A helical minibinder against a DjlA N-terminal domain-containing protein

The starting design is a 66-residue, two-helix minibinder. Its target is a co-chaperone DjlA N-terminal domain-containing protein from Hyphomicrobiales. All structures and outcomes here are model predictions, not experimental measurements.

Target sequence: MFGVLKKALGGASREVSAAYGENKDFLEAACAAVALVAAADGDIEDSERQKATRLLSNHGELSKLYKQTDIEQTLATMFARAKDASGRQQLARELDDIKGRPSGAKMAEDVYLIGLDIAHADGEVEPQEQDVLNRLAARLGVDPARFEF

Starting design: SERRERFIELLAFLIRTFAEGLEASIEEYRRAGGSEEDEREFREALEEGLEIFINALDFLIEQYLN

Co-folded model of the target and the binder:
Amino acid sequence: MFGVLKKALGGASREVSAAYGENKDFLEAACAAVALVAAADGDIEDSERQKATRLLSNHGELSKLYKQTDIEQTLATMFARAKDASGRQQLARELDDIKGRPSGAKMAEDVYLIGLDIAHADGEVEPQEQDVLNRLAARLGVDPARFEF
Amino acid sequence: SERRERFIELLAFLIRTFAEGLEASIEEYRRAGGSEEDEREFREALEEGLEIFINALDFLIEQYLN
């Protein structure tokens, strides 16, 4: 019975998989939040898409694991989903996917902050965007008061 | 790049785990009786471990190239 090597490598394999899986869940949740905020006022503009791509591509943890084209592709998928109620339900599930993760609370705060940054990127936060931010905070389990200055 | 640095960190982790696990596996074999069955079981265990390592490495490389 010589199982020590198999056990050690199985553990390491799971750690590598979890590192990418947890960050993929985070990327998808962040893109979902951005899509919900951007769609709050109606159609999503190319300028909002480009701004979101830059913001996500400059995020420290995501930039370590994902190319800009991966982020763009994920955003495009989520933006397309934001156009109808069924798609928005799928986006809400992306937000839920981070809750069971070891870093889930931290990721939820970061996802909310990314959504907040997008809402402020065009100046004052519109009422429709504020409503979406409030719903994001509730869904993520984040207290918005902790992030006011 | 930050992606390259993270990839190298995870790669080094896999390689270190393999090296340490191999050392421990050799220790297990040295404590065994040295029978033909012990040798067969040891070789099978190494082959299984190598398969897991190669699959983990393939996954890591795939993630880096995407």

The binder's helices lie along the target's N-terminal stretch. Target Phe2 sits among binder residues including Tyr29, Asp38, Glu41 and Phe42. Further along, binder Phe18 and Phe53 meet target Leu9, while binder Leu10 and Leu60 reach target Tyr20. The binder's N-terminus rests against target Ser63 to Lys67.

Each candidate is made from the template, the best design so far, and compared with it. All mutations are in the binder.

1. Problem: How does Phe18Leu rate as a change to predicted binding? Solution: Very harmful, most likely, so the template stays. In the first helix, Phe18 lies against target Leu5 and Leu9; with leucine, no reliable complex is predicted. Leucine is hydrophobic too, which suggests that the ring's size or flat shape matters.

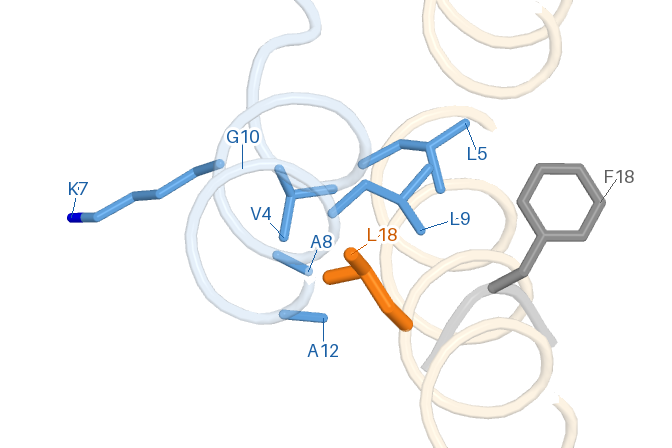
Phe18Leu is overlaid on the template's pose near target Leu5 and Leu9, with the old side chain gray, the new one orange and target residues blue. Here and below, any dashes link polar atoms that lie close in one sampled model; some don't hold up in repeat predictions, and the text doesn't count them.

2. Problem: Is the Arg3Thr candidate predicted to bind more strongly than the template, or more weakly? Solution: More weakly, and it is set aside. Arg3, in the N-terminal loop, stretches across target Lys64 to Lys67. Threonine instead hydrogen-bonds to the backbone of target Ser63 and Lys64, and binder Glu2 loses its hydrogen bond to Ser63. The new bonds apparently do not repay those losses in this setting.

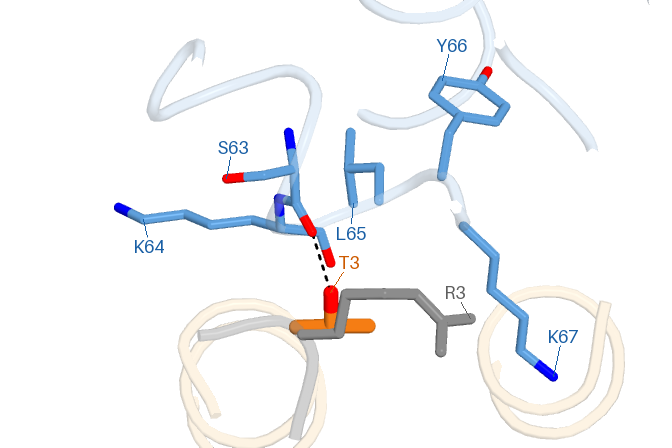
Arg3Thr is shown beside target Ser63 to Lys67.

3. Problem: Is Glu2Gln + Arg3Thr + Arg6Phe neutral for predicted binding? Solution: No, it is beneficial, and this candidate becomes the template. Residue 2 leaves target Ser63 and Lys64 for Tyr20 and Tyr66, hydrogen-bonding to the latter. Thr3 bonds to the backbone of target Lys64 and Leu65. In the first helix, Arg6 touches target Lys64 and Leu65, whereas Phe6 spans Tyr20, Asn23 and Leu65. Binder Leu65 loses a backbone hydrogen bond to target Lys67. An aromatic ring plausibly suits the surface formed by tyrosine and leucine, but the gain belongs to the combination, which includes a mutation that is unfavorable alone.

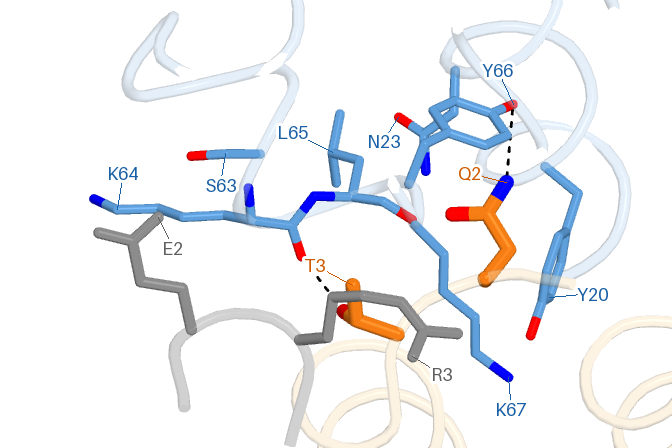
Glu2Gln and Arg3Thr are shown with target Tyr20, Asn23 and Ser63 to Lys67.

4. Problem: Is predicted binding lost with Leu60Ser? Solution: Yes, it declines sharply, and the template keeps leucine. Here Leu60, in the second helix, touches target Tyr20, and the serine candidate has no dependable placement on the target. Removing nonpolar surface beside the tyrosine may be more than this particular template can tolerate.

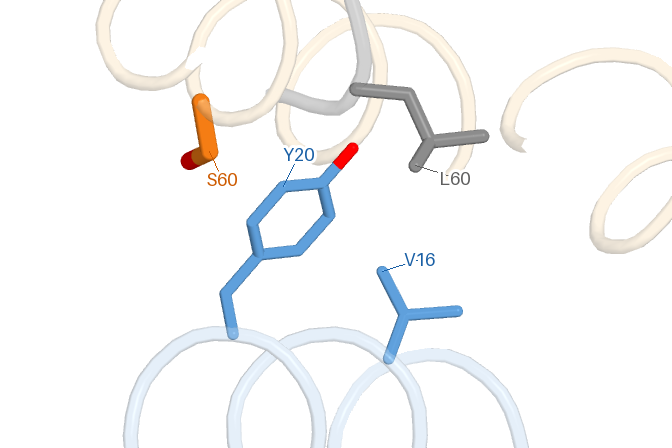
Leu60Ser is overlaid on the template's pose near target Val16 and Tyr20.

5. Problem: How does Phe18Leu rate for predicted binding now that the N-terminus has changed? Solution: Very harmful again, most likely, and it is dropped. Phe18 still covers target Leu5 and Leu9, and leucine again yields no convincing complex. The new N-terminal contacts do not appear to compensate.

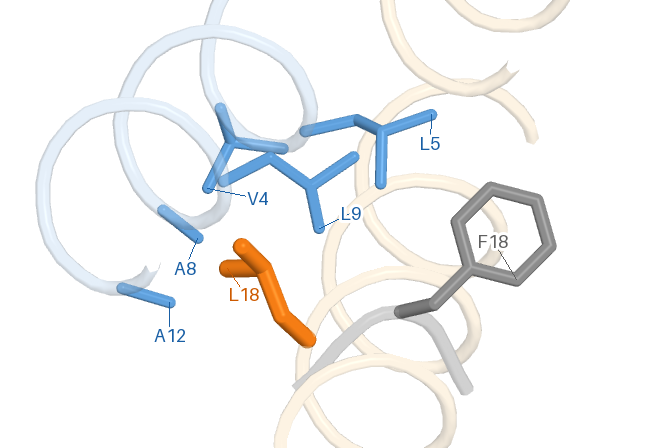
Phe18Leu is overlaid on the template's pose beside target Leu5, Ala8 and Leu9.

6. Problem: Does Phe53Val make a stronger or a weaker predicted binder? Solution: A much weaker one, so Phe53 stays. Its ring meets target Leu9 from the second helix, and with valine the binder's position becomes uncertain. The short, branched side chain probably leaves a gap, and valine is also less comfortable in a helix.

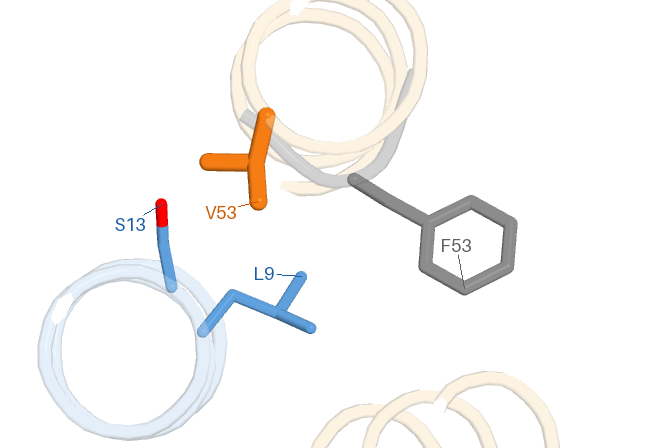
Phe53Val is overlaid on the template's pose near target Leu9 and Ser13.

7. Problem: Is Phe18Met neutral as far as modelled binding goes? Solution: No, it is severely detrimental and is rejected. No trustworthy arrangement replaces the ring's contacts with target Leu5 and Leu9. Methionine is nonpolar and adaptable, but a flexible chain seems a poor substitute for a rigid, flat face.

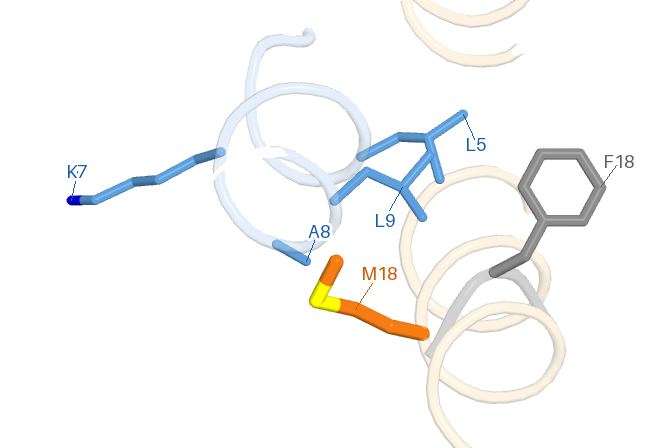
Phe18Met is overlaid on the template's pose near target Leu5, Ala8 and Leu9.

8. Problem: Is binding expected to be lost with Leu10Gln? Solution: No, a gain is predicted, and Gln10 enters the template. This first-helix position touches target Tyr20 before and after, while binder Ala56 loses contact with target Ser13. The contacts do not explain the gain, although a neutral amide might suit the neighborhood of a tyrosine hydroxyl.

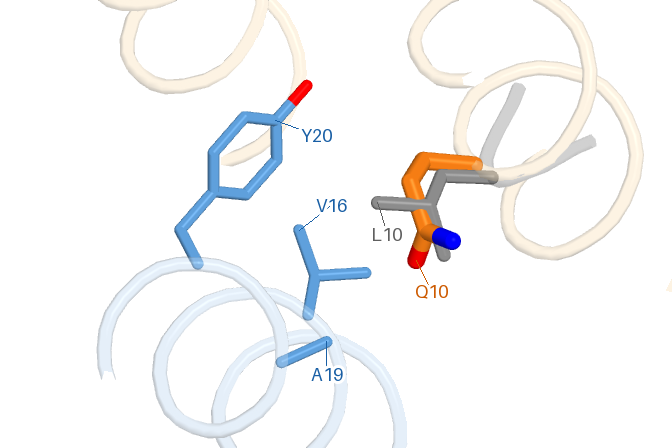
Leu10Gln is shown with target Val16, Ala19 and Tyr20.

9. Problem: How does Asp38Thr rate as a change to computed binding? Solution: Neutral, most likely, and the template keeps Asp38. Either side chain touches target Phe2 from the second helix. Binder Gln10 gains target Val16, while binder Glu28 and Ala32 lose target Val4 and Phe2, respectively. The negative charge at position 38 appears dispensable.

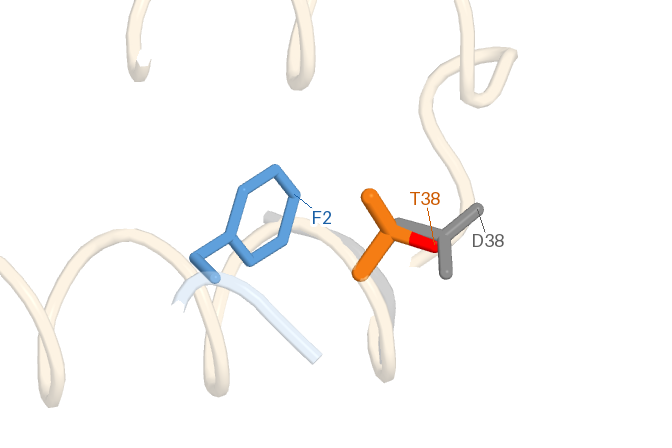
Asp38Thr is shown beside target Phe2.

10. Problem: On the present template, does Leu60Ser give a stronger or a weaker predicted binder? Solution: A stronger one, and it becomes the template. Leu60 here touches target Val16 and Tyr20, whereas serine keeps only Tyr20. Binder Ala56 regains target Ser13, and binder Phe59 loses target Val16. These shifts do not clearly account for the gain. Only Leu10Gln separates this candidate from candidate 4, so positions 10 and 60, both beside Tyr20, appear coupled: serine may need a polar neighbor.

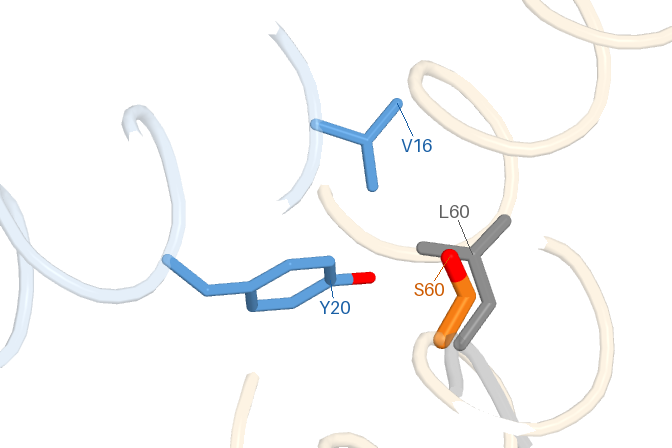
Leu60Ser is shown with target Val16 and Tyr20.

11. Problem: Is Ser1Lys + Thr3Tyr + Ser60Val neutral for predicted binding? Solution: No, it is strongly detrimental, and none of the three is kept. Ser1 hydrogen-bonds to target Asp70 through both side chain and backbone, but lysine finds no lasting partner. Tyr3 touches target Leu65 to Lys67 and trades threonine's bonds to the Lys64 and Leu65 backbone for a backbone bond to Ser63. Binder Gln2 loses target Tyr20 and its hydrogen bonds to Asn23 and Tyr66. Val60, like serine, touches target Tyr20. Disruption of the N-terminal hydrogen bonds is a plausible cause, though no single mutation can be blamed.

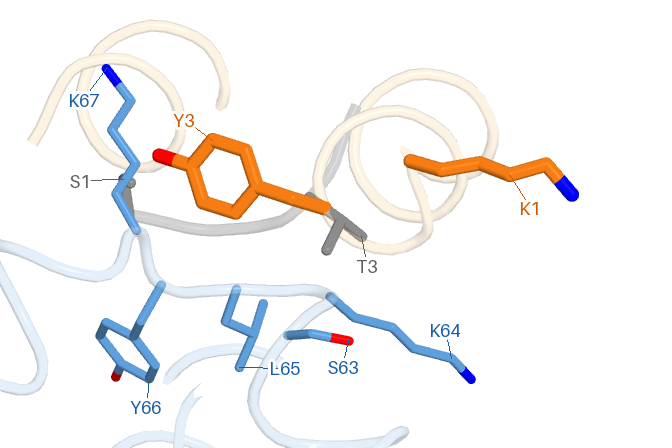
Ser1Lys and Thr3Tyr are shown with target Ser63 to Lys67, with the template overlaid on the candidate's pose.

12. Problem: With Gln10 and Ser60 in place, is modelled binding lost with Phe18Leu? Solution: Yes, it falls steeply, and the template stands. Replacing the ring that rests on target Leu5 and Leu9 again leaves no reliable complex. The same result in three backgrounds suggests a local requirement.

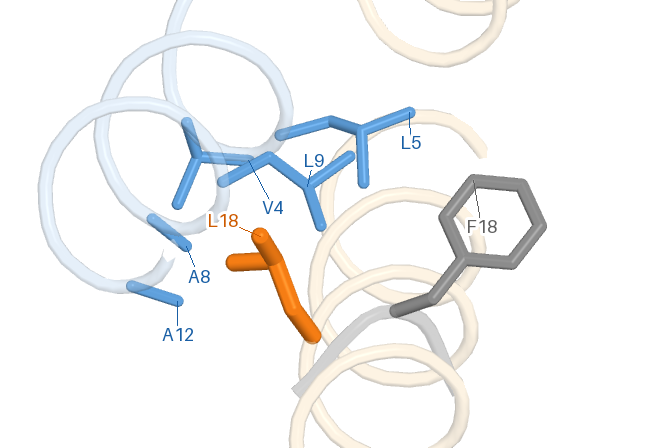
Phe18Leu is overlaid on the template's pose near target Val4, Leu5 and Leu9.

13. Problem: How does Phe18Trp rate for predicted binding? Solution: Very harmful, most likely, so phenylalanine remains against target Leu5 and Leu9. The tryptophan candidate cannot be placed with confidence. Its double ring may be too bulky, and together with leucine and methionine it points to a site that selects for shape.

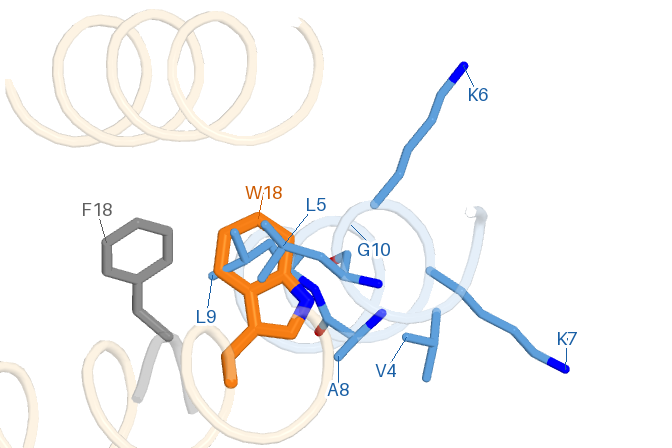
Phe18Trp is overlaid on the template's pose along target Val4 to Gly10.

14. Problem: Which better describes Gln10Asp, a stronger predicted binder or a weaker one? Solution: A weaker one, and Gln10 stays. Aspartate keeps glutamine's contact with target Tyr20, adds a hydrogen bond to it and reaches Val16, as does binder Phe59. However, binder Phe6 loses target Ala19, and binder Ser60 loses Tyr20. Partly burying a charge may cost more than the hydrogen bond returns, and aspartate is also a poorer helix former.

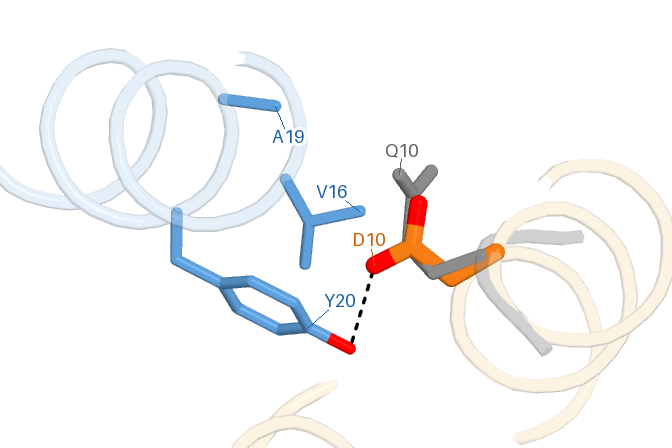
Gln10Asp is shown with target Val16, Ala19 and Tyr20.

15. Problem: Is Glu41Met neutral for computed binding? Solution: Yes, roughly neutral, and it is not carried forward. Both side chains lie against target Phe2 from the second helix, and binder Glu28 loses target Val4. As at position 38, removing a charge beside Phe2 seems to matter little.

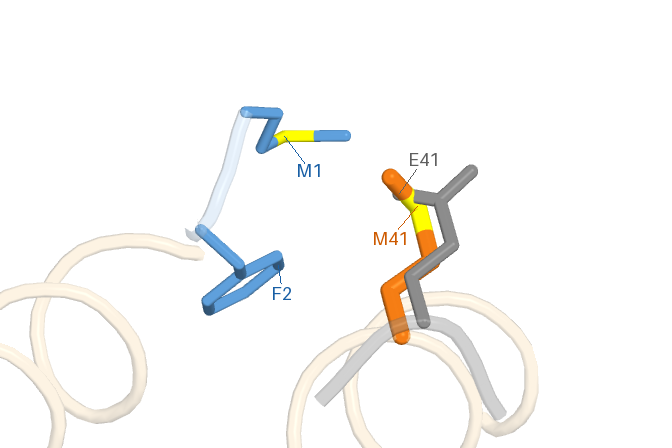
Glu41Met is shown beside target Met1 and Phe2.

16. Problem: Is predicted binding lost with Ala56Asn? Solution: Yes, it declines greatly, and alanine is retained. Ala56, in the second helix, sits against target Ser13. Asparagine adds hydrogen bonds to Ser13 and the target's Leu9 backbone, but the salt bridge from binder Glu48 to target Lys6 disappears. Binder Leu14 and Phe53 also lose target Ala12 and Leu9, respectively. The larger side chain probably wedges apart a close-fitting region.

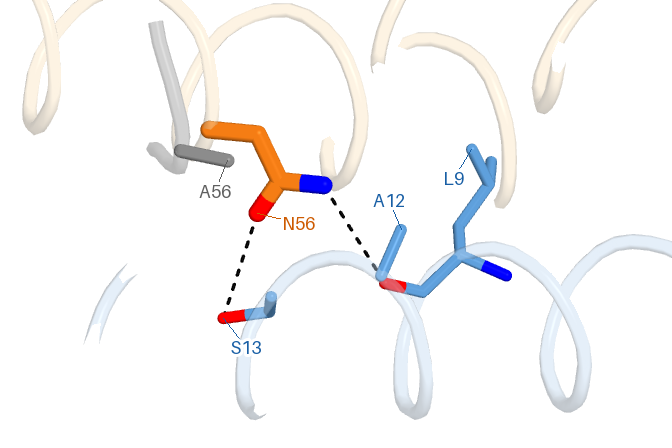
Ala56Asn is shown with target Leu9, Ala12 and Ser13.

The best design overall is candidate 10, carrying Glu2Gln + Arg3Thr + Arg6Phe + Leu10Gln + Leu60Ser. It is predicted to bind far better than the starting design, and its interface is modelled with confidence.

Final design: SQTREFFIEQLAFLIRTFAEGLEASIEEYRRAGGSEEDEREFREALEEGLEIFINALDFSIEQYLN

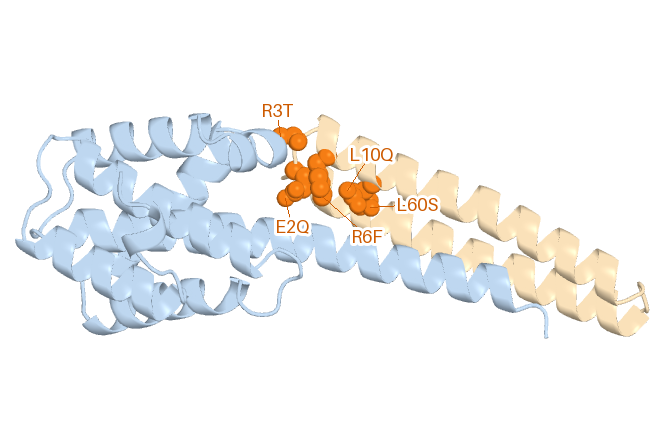
The final complex is shown with the target pale blue, the binder pale orange and the side chains that differ from the start as orange spheres.

The predictions favor a binder that covers the target's first helix with closely fitted nonpolar side chains. Binder Phe18 and Phe53 appear central, around target Leu5 and Leu9, with small Ala56 against target Ser13. Binder Phe13, Leu14, Thr17 and Ile52 and the Glu48 salt bridge extend this surface, though they are not varied here. At the binder's N-terminus, the favored set is Ser1, Gln2 and Thr3 for hydrogen bonding, together with Phe6 between target Tyr20 and Leu65. Beside Tyr20, the predictions prefer uncharged polar residues: Gln10, and Ser60 once Gln10 is present. Binder positions 38 and 41 accept threonine and methionine, respectively, without benefit.

The predictions argue against leucine, methionine or tryptophan at binder position 18, valine at 53, and changes that unsettle the N-terminal hydrogen bonds. They also disfavor aspartate at 10 and asparagine at 56, where new hydrogen bonds come with lost packing elsewhere.